Engineer: The site on this SH3 domain-containing protein mixes charged side chains with exposed backbone and nonpolar patches. A nanobody has to cover the greasy parts without leaving buried polar groups short of partners.

The target sequence is MRRSVAVLFGLGLGLAATGPARAGCDVRAWSKDRDPAGLNVRAAPGTGAAVVARLPPPRREGEETIAVEVHVVGSRDGWLEIDRAEFSGYDLPAKTVFGGRGWVSGRLIDVSVQDERVRAKPTTAAEVLDAPRERPLGGREILRLDRVLACEGRWFEIEGRFTDDAGAEARATRGWVTGLCGNQVTTCP

The starting nanobody is EVQLVESGGGLVQAGGSLRLSCAASGFTYKIIIMTWYRQAPGKEREWVAAISRSGSPKYADSVKGRFTISRDNSKNTVYLQMNSLKPEDTAVYYCNVNVQHEDLSKYNYWGQGTQVTVSS

Structure prediction before any mutation:
């Protein structure tokens, strides 16, 4: 890791001429956008950036509602860069619905978090800042994502809430989570 | 409160059979997918079989042909019939259910597990 950005900027001592690469990640997730016009994919982060595609809205397949699944490869300013989107369901073969590159709002993306320990950094060695509590009357808190802020590797930085199974008794949390499963309707190895 | 209760585990000789059950109760949302996972000591949890609400089963390659998953929606119960058991099937078996909430969020709930031990 270069400590400074080193970059570039004309002297060549110890620095590459290119800017730093965007943070990379490899996370599958799904849209939680209920807009019947579909989820906007934009040319750059931000609601002011041009829309380059719209991903199909959620649709019913049997007794479930299936949203588009996306492949997240980067993040910036609370926006997620995707390079592919598909519809797939339990009995529905995957069908590509977007094969380009673009940005979606981290407020409109969801994922199943199988390791609900919320950590200070995107590594399993990092301090656990928060975790599900056992409730006095039984059961365990459920982590609900409000927004995805960033990604790195197989980690999301999130803002969310721990709630009971009905969504009540919310307590806010923020940090890095892993064990991410973007398979909304089938299994996660 | 929601509960998942697995039963039917135990000790069996190689080549034998066991039938696992997992009864789900207390859910206010429909259970869409019911799944069995297993975890052997020192290994990661692995997916074994799943079944949709319509009864469409799926299996991991390692159990296909030997295990049969089924589901009774009136009882919110999933079953795993395990035949031709091998020592490598030894693990704690976990029931998992996937529910979809009105806001399209999906949540997985896990049972406590039931031990299956296959002696050689």
């Amino acid at each position: 890791m270069r400590r400074s950005v080193a970059v570039l900027f004309g002297l060549g001592l110890g620095l590459a001429a290119t800017g730093p690469a965007r943070a990379g990640c490899d996370v599958r997730a799904w849209s939680k956008d209920r807009d019947p016009a579909g989820l906007n994919v934009r040319a750059a982060p931000g609601t002011g950036a041009a829309v380059v595609a719209r991903l199909p809205p959620p649709r019913r397949e049997g007794e479930e509602t299936i949203a588009v699944e996306v492949h997240v490869v980067g993040s910036r300013d609370g926006w997620l860069e995707i390079d592919r989107a598909e519809f797939s369901g339990y009995d529905l073969p995957a069908k590509t619905v977007f094969g380009g590159r673009g940005w979606v709002s981290g407020r409109l993306i969801d994922v199943s978090v199988q390791d609900e320990r919320v950590r200070a950094k995107p590594t399993t060695a990092a301090e656990v800042l928060d975790a599900p509590r056992e409730r006095p009357l039984g059961g365990r808190e459920i982590l609900r994502l409000d927004r995805v802020l960033a990604c790195e590797g197989r980690w999301f930085e999130i803002e969310g809430r721990f709630t009971d199974d009905a969504g009540a008794e919310a307590r806010a949390t923020r940090g890095w989570v892993t064990g991410l499963c973007g398979n909304q309707v089938t299994t996660c190895p | 409160e929601v509960q998942l209760v697995e039963s039917g585990g135990g000790l069996v000789q190689a080549g034998g059979s066991l039938r696992l059950s997992c009864a789900a109760s207390g859910f206010t949302y429909k259970i869409i997918i019911m799944t069995w996972y297993r975890q052997a000591p020192g290994k990661e949890r692995e997916w074994v079989a799943a079944i949709s609400r319509s009864g469409s089963p799926k299996y991991a390659d390692s159990v296909k042909g030997r295990f049969t998953i089924s589901r009774d929606n009136s009882k919110n119960t999933v079953y795993l019939q395990m035949n031709s058991l091998k020592p490598e099937d030894t693990a704690v078996y976990y029931c998992n259910v996937n529910v979809q909430h009105e806001d399209l969020s999906k949540y997985n709930y896990w049972g406590q597990g039931t031990q299956v031990t296959v002696s050689s």

Where does it sit?

Analyst: All structures and outcomes here are computed, with nothing measured experimentally. Numbering runs sequentially along each chain, without an antibody scheme. CDR1 and CDR2 meet target Glu63, Glu64 and Tyr90, while CDR3 reaches target Thr65, Ile142, Arg144 and Gln184. The framework touches target Thr187 and Cys188. This design is our first incumbent, and each mutant is built on, and compared with, the incumbent of the moment.

Engineer: What does Ser105Gly+Tyr107Ile do in CDR3?

Analyst: Predicted affinity is essentially unchanged, so the incumbent stays. Ser105 only grazes target Asp110, and glycine makes no lasting contact. Ile107 gives up the tyrosine's hydrogen bond to target Arg144 but still lies against it and Ile142, suggesting that nonpolar bulk suffices here in this design.

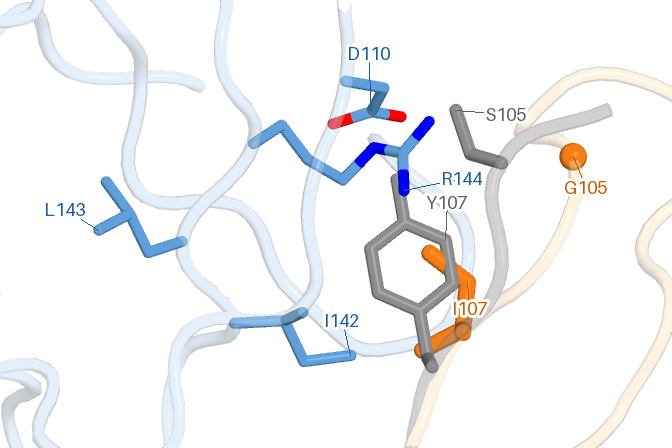
Tyr107Ile and Ser105Gly beside target Asp110, Ile142, Leu143 and Arg144, with old side chains gray, new ones orange and target residues blue. Each close-up shows one of several predicted models, with close polar atoms joined by dashes; the discussion ignores those that don't recur across predictions.

Engineer: And Arg53Leu+Glu102Leu+Tyr109Ser?

Analyst: The modelled interaction gets much weaker, and no reliable placement emerges. Leucine cannot reproduce the salt bridge from CDR2's Arg53 to target Glu63, and serine lacks the ring that Tyr109 rests on target Ile142. Glu102 hardly meets the target. Without a trustworthy structure, the cause stays uncertain.

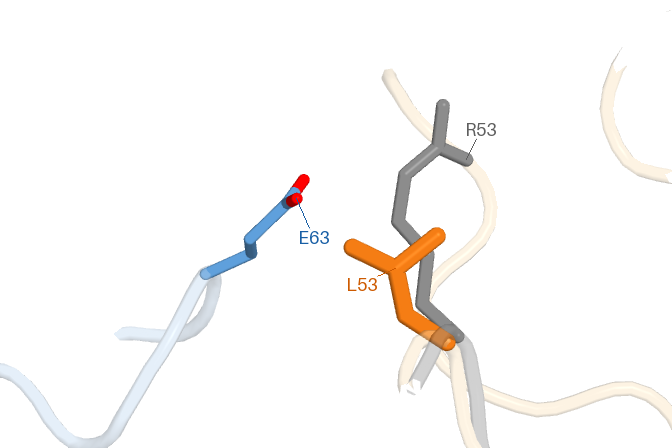
Arg53Leu near target Glu63, with the mutant overlaid on the incumbent's pose.

Engineer: How does Ser54Ile+Tyr109Asp fare?

Analyst: It is predicted to impair binding severely, again with no dependable pose. Ser54 only brushes target Asp91, whereas Asp109 substitutes a charge for the ring against target Ile142. Both poorly placed mutants lose Tyr109, which suggests the ring matters, though neither isolates it.

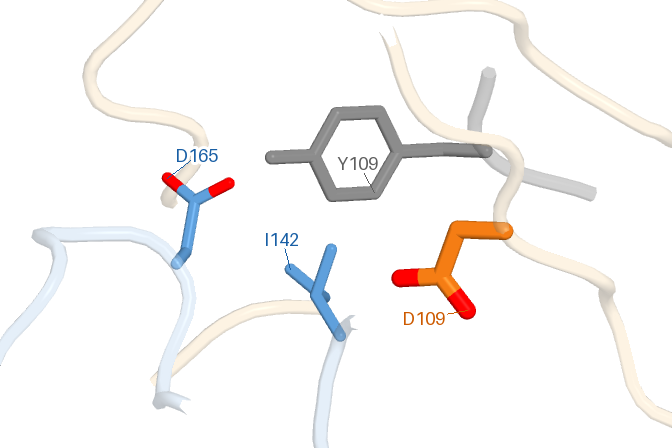
Tyr109Asp with target Ile142 and Asp165.

Engineer: What about Asn96Ser+Lys106Arg, both in CDR3?

Analyst: Predicted affinity increases greatly, and this becomes the incumbent. Ser96 settles against target Thr187, where asparagine had no stable contact. Arg106 keeps lysine's contacts with target Gln184, and adds packing on Trp30, a salt bridge to Glu64 and hydrogen bonds with Thr65 and Ser112. Its flat guanidinium can donate in several directions, plausibly suiting this aromatic and polar patch, but either replacement could contribute.

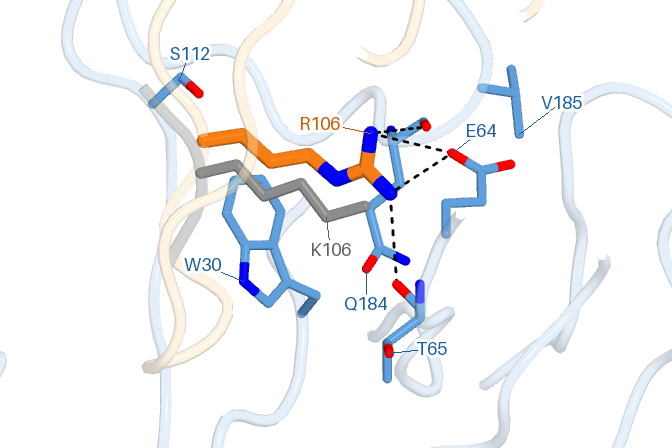
Lys106Arg among target Trp30, Glu64, Thr65, Ser112 and Gln184.

Engineer: Then Arg106Lys+Tyr109Phe?

Analyst: This is expected to be a weaker binder. Lys106 still reaches target Trp30, Glu64 and Gln184, but the hydrogen bonds with Thr65 and Ser112 disappear. Phe109 lies more closely against target Ile142 than tyrosine does at this stage. I infer that positive charge alone may not reproduce what arginine offers.

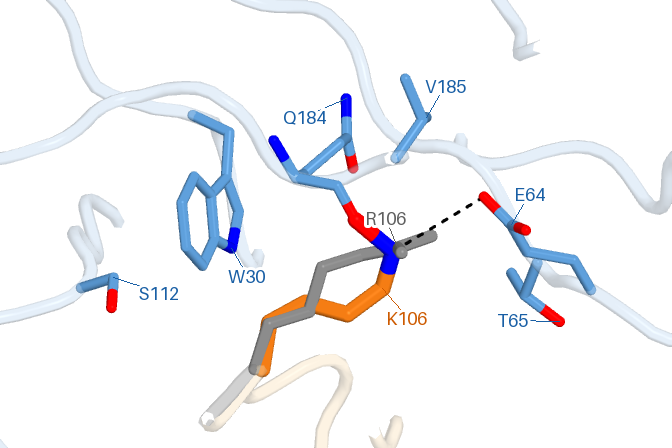
Arg106Lys with target Trp30, Glu64, Thr65, Ser112 and Gln184.

Engineer: What happens with Ser52Leu+Ser56Ala+Gln100Met?

Analyst: It is predicted to destabilize the complex substantially. In CDR2, Leu52 adds contact with target Glu64, but Ala56 lacks the hydroxyl that bonds to target Asp91. In CDR3, Met100 loses glutamine's hydrogen bond to the backbone of target Thr65. Extra nonpolar surface apparently fails to repay the lost polar pairings.

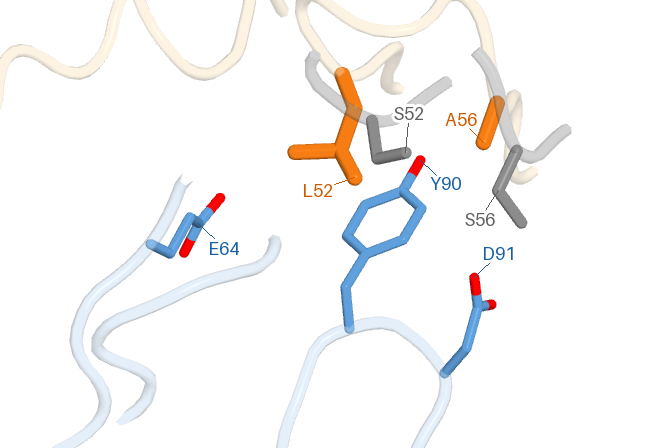
Ser56Ala and Ser52Leu near target Glu64, Tyr90 and Asp91.

Engineer: And Glu102Asp+Arg106Ser+Asn108Lys, all in CDR3?

Analyst: Predicted affinity decreases. Asp102 preserves the backbone hydrogen bond to target Arg34. Ser106 retains target Trp30 and Gln184 but loses Glu64, Thr65 and Ser112. Lys108 merely skims the surface where asparagine fits against target Thr187 and bonds to the Cys188 backbone. Either loss could be responsible.

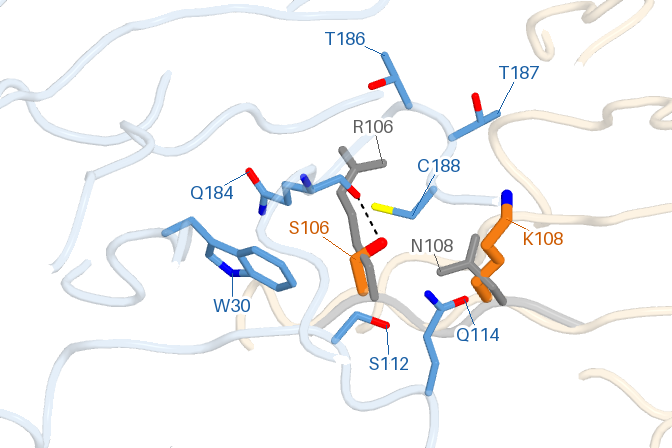
Arg106Ser and Asn108Lys near target Trp30, Gln184, Thr187 and Cys188.

Engineer: How about Ile33Met+Pro57Ala?

Analyst: The modelled interaction gets weaker. In CDR1, Met33 keeps target Tyr90 and Thr186 but lets go of Val185. Pro57 has only a glancing contact with target Tyr90, and alanine has none that persists. Removing proline might also loosen CDR2, so methionine cannot be singled out.

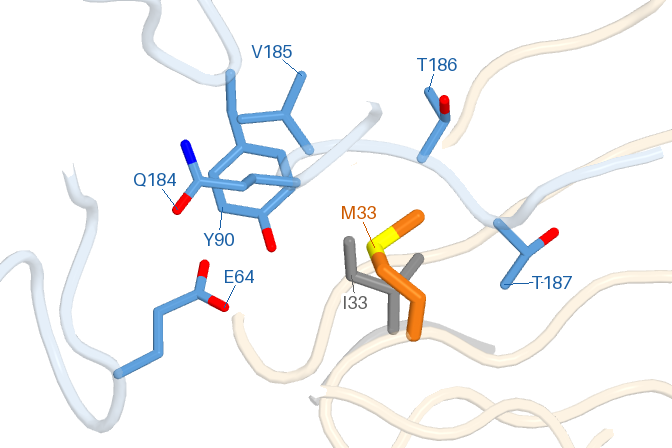
Ile33Met beside target Tyr90, Val185, Thr186 and Thr187.

Engineer: What does Glu102Gln+Tyr107Trp give?

Analyst: It is expected to be a much weaker binder. Gln102 keeps the backbone bond to target Arg34. Trp107 covers target Ile142 and Arg144 but loses tyrosine's hydrogen bond to the Leu143 backbone, and binder Arg106 parts from target Ser112. The larger ring may shift CDR3, although the charge removed at 102 could also matter.

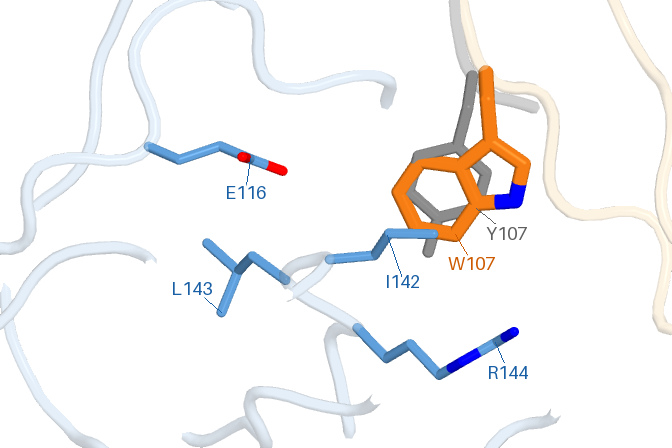
Tyr107Trp with target Glu116, Ile142, Leu143 and Arg144.

Engineer: And Ile51Lys+Ser52Asp+Arg106Gln?

Analyst: Predicted affinity falls sharply, and the nanobody adopts a different pose. Lys51 and Asp52 only graze the stretch around target Thr187, with serine's packing on target Tyr90 gone. Neutral Gln106 keeps target Trp30 and Gln184 but forms no salt bridge with Glu64. Since the whole binder moves, these differences may be consequences as much as causes.

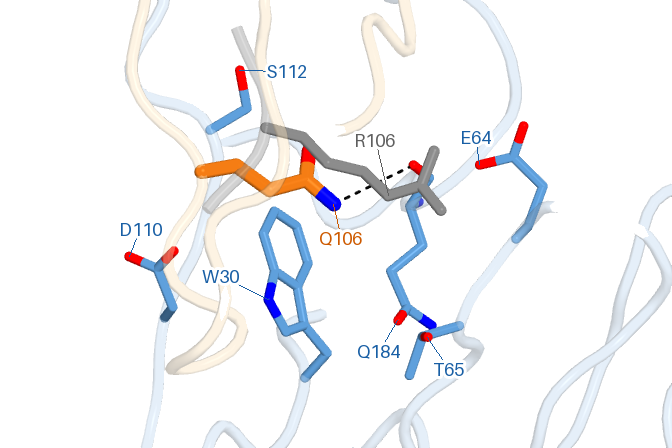
Arg106Gln near target Trp30, Glu64, Asp110 and Gln184.

Engineer: What of Pro57Ala+Ser96Asn+Arg106Lys?

Analyst: This is predicted to impair binding heavily. Asn96 leaves target Thr187, and Lys106 retains target Trp30 and Gln184 without Glu64, Thr65 or Ser112. Undoing both earlier replacements supports their joint value, though Ala57, which drifts from target Tyr90, complicates the comparison.

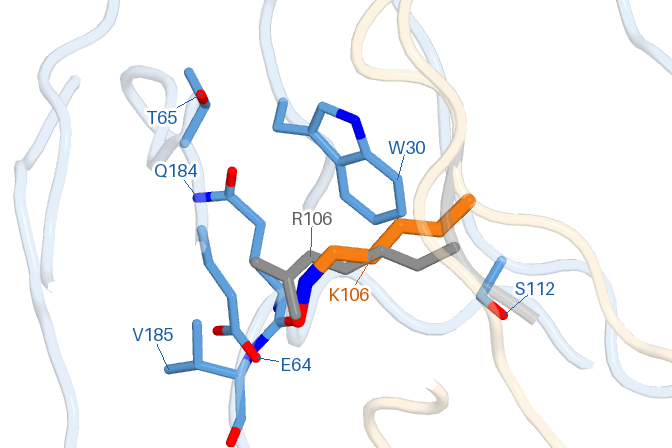
Arg106Lys beside target Trp30, Glu64, Thr65, Ser112 and Gln184.

Engineer: How does Ile33Met+Asn98Leu+Asp103Glu compare?

Analyst: It is predicted to stabilize the complex and takes over as incumbent. In CDR3, Leu98 spreads across target Val185, Thr186 and Thr187, where asparagine meets only Thr187. Leucine plausibly suits their methyl groups and covers the valine that Met33 releases. The longer Glu103 switches its salt bridge from target Arg144 to Arg34 and rests on Thr65. The gain comes despite binder Arg106 losing target Glu64, and Met33's own share is unclear, since it also appears in a losing mutant.

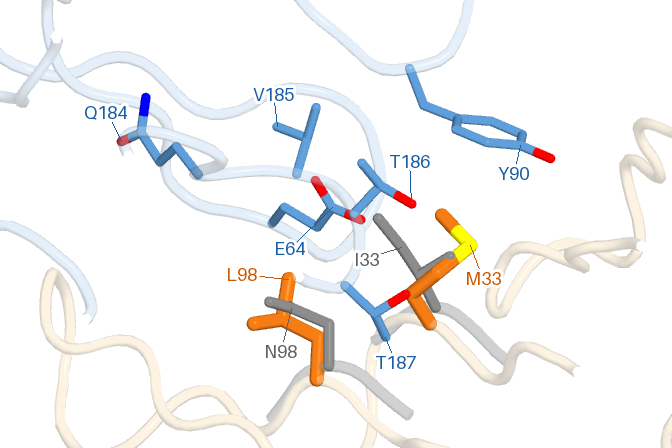
Ile33Met and Asn98Leu near target Tyr90, Val185, Thr186 and Thr187.

Engineer: What about Ser52Arg+Ser56Arg+Ser96Asp?

Analyst: The modelled interaction gets far weaker. Arg52 forms salt bridges with target Glu64 and Asp91, and Arg56 also pairs with Asp91, but position 56 loses its backbone bond and packing with target Tyr90. Asp96 presses a carboxylate against target Thr187. Crowding in CDR2 or the cost of stripping water from these charges may outweigh the new pairings.

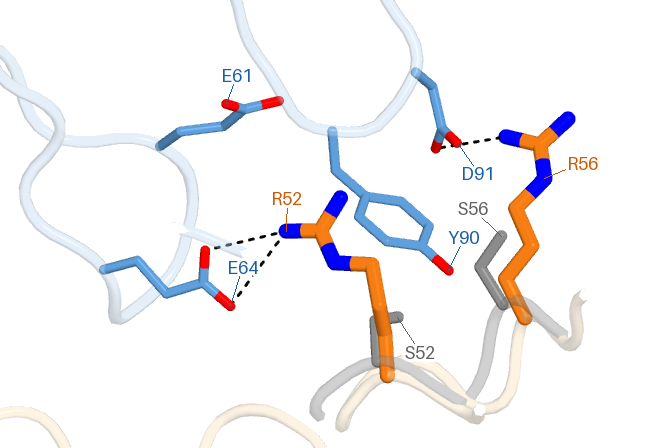
Ser52Arg and Ser56Arg near target Glu61, Glu64, Tyr90 and Asp91.

Engineer: And Tyr29Arg+Ala50Met?

Analyst: This is predicted to improve binding, so both replacements carry forward in a new incumbent. In CDR2, Met50 trades alanine's backbone bond to target Tyr90 for packing against Tyr90 and Thr186, perhaps filling spare room. Binder Lys30 and Lys58 gain salt bridges to target Glu64 and Asp91, respectively. In CDR1, Arg29 keeps a hydrogen bond to the target's Ala166 backbone but loses the packing there and approaches the like-charged Arg144, so its benefit is uncertain.

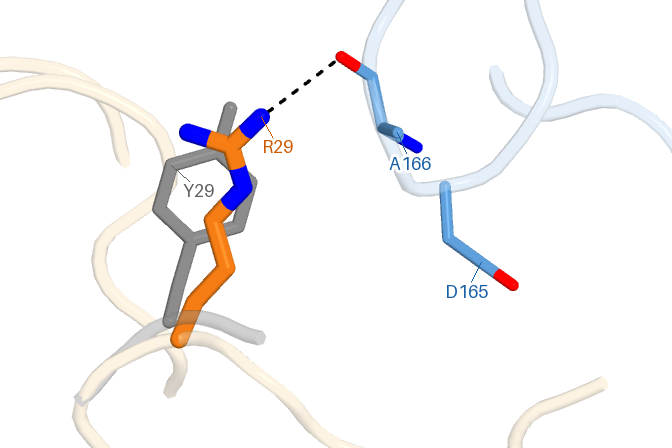
Tyr29Arg beside target Asp165 and Ala166.

Engineer: What follows from Met33Leu+Ser54Lys+Lys58Phe?

Analyst: Predicted affinity decreases steeply. Leu33 keeps target Thr186 and Thr187 but loses Tyr90 and Val185. Lys54 finds no regular partner. Phe58 gives up lysine's packing and hydrogen bond with target Tyr90 and its salt bridge to Asp91. Binder Met50 also comes away from target Tyr90, suggesting that the grip around this ring loosens broadly.

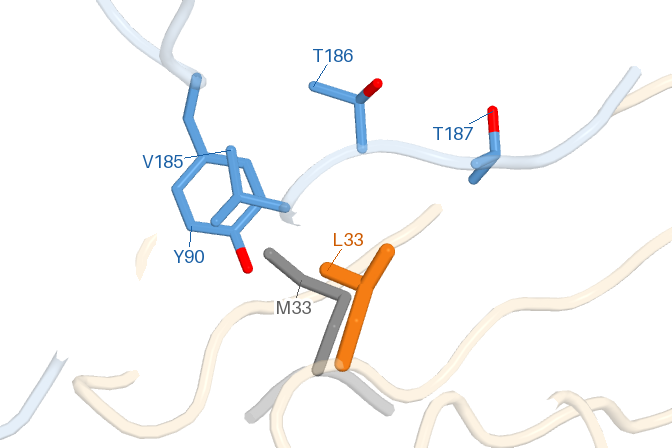
Met33Leu with target Tyr90, Val185, Thr186 and Thr187.

Engineer: And Leu98Phe+His101Met+Tyr109Asn in CDR3?

Analyst: It is predicted to destabilize the complex. Phe98 extends its reach to target Ser112 and Gln184, but Met101 drops histidine's hydrogen bond to target Arg144 while keeping nonpolar contact. Asn109 loses the packing and hydrogen bond that tyrosine now makes with target Asp165. Those losses may outweigh the added coverage, or phenylalanine may simply fit less well.

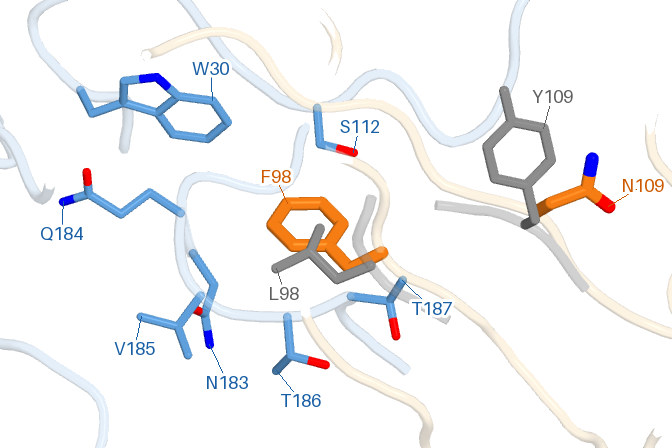
Leu98Phe and Tyr109Asn, with target Ser112, Gln184, Val185, Thr186 and Thr187.

Engineer: How does Ile32Val+Ser96Ile+Tyr107Ala do?

Analyst: It is expected to be a far weaker binder. The shorter Val32 in CDR1 keeps target Glu64 but loses Val185. Ile96 still touches target Thr187, while binder Met33 and Leu98 lose it, possibly through crowding. Ala107 abandons tyrosine's packing on target Ile142 and Glu116 and its hydrogen bond to Glu116. Unlike the isoleucine tolerated earlier, alanine seems too small.

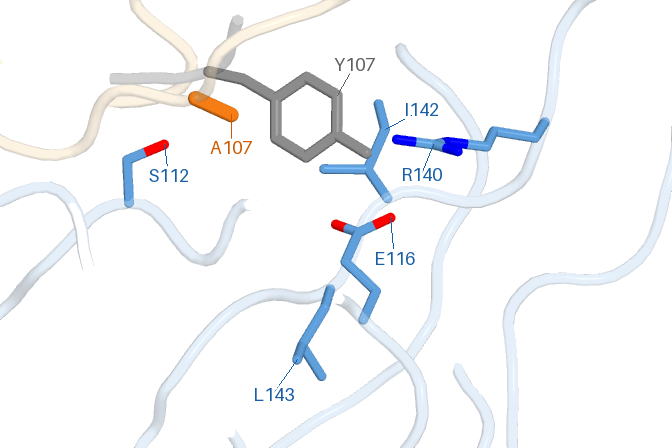
Tyr107Ala near target Ser112, Glu116, Arg140, Ile142 and Leu143.

Engineer: What about Pro57Leu+Lys58Val in CDR2?

Analyst: The modelled interaction gets weaker. Neither new side chain stays in touch with the target. Lysine's contacts with target Tyr90 and Asp91 vanish, and binder Met50 and Ser52 also leave Tyr90. As with phenylalanine, a nonpolar residue at 58 appears a poor substitute, though losing proline may contribute.

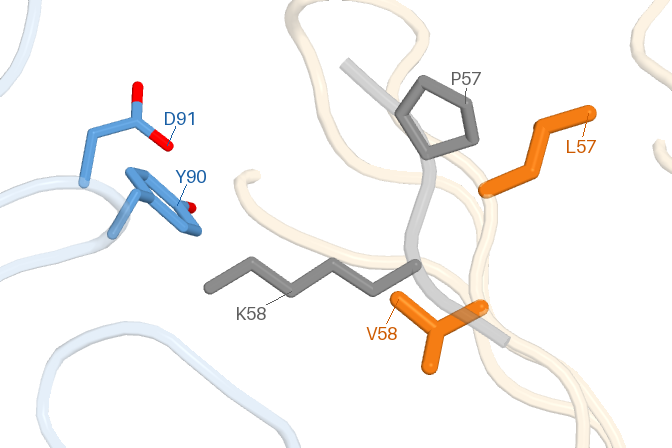
Lys58Val and Pro57Leu beside target Tyr90 and Asp91.

Engineer: Which design comes out best overall?

Analyst: The incumbent carrying Tyr29Arg+Ile33Met+Ala50Met+Asn96Ser+Asn98Leu+Asp103Glu+Lys106Arg. Its predicted affinity is far higher than the starting design's, and its interface is modelled with confidence.

Its sequence is EVQLVESGGGLVQAGGSLRLSCAASGFTRKIIMMTWYRQAPGKEREWVAMISRSGSPKYADSVKGRFTISRDNSKNTVYLQMNSLKPEDTAVYYCSVLVQHEELSRYNYWGQGTQVTVSS

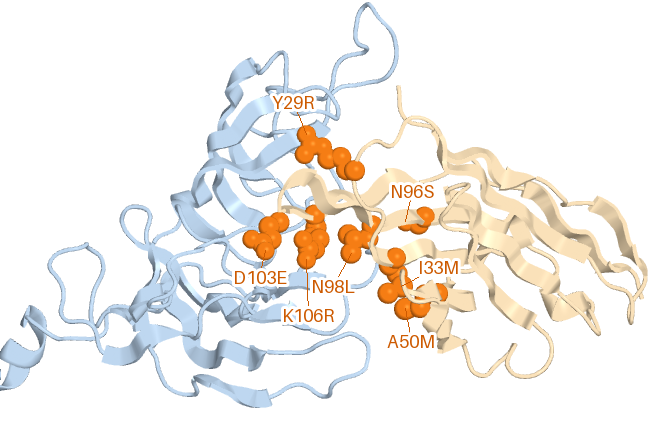
The whole final complex, with the target pale blue, the binder pale orange and side chains that differ from the start as orange spheres.

Engineer: So what does this target want from a binder?

Analyst: The predictions favor flexible nonpolar side chains over target Tyr90 and Val185 to Thr187, supplied by binder Met33, Met50 and Leu98, with small serines at 52, 56 and 96. Around that core, binder Lys30, Arg53 and Lys58 pair with target Glu64, Glu63 and Asp91, respectively, while binder Glu103 meets target Arg34.

In CDR3, they favor Arg106 against target Trp30 and the backbone of Thr65 and Gln184, and Asn108 at the target's Cys188 backbone. Binder tyrosines at 107 and 109 combine packing with hydrogen bonds, to target Glu116 and Asp165.

They argue against bulky or charged replacements for those serines, nonpolar residues at 58, alanine or tryptophan at 107, and small polar residues at 109. Because replacements always come in groups, these preferences are inferences. Above all, the predictions disfavor adding salt bridges or bulk at the expense of the existing fit around target Tyr90 and Thr187.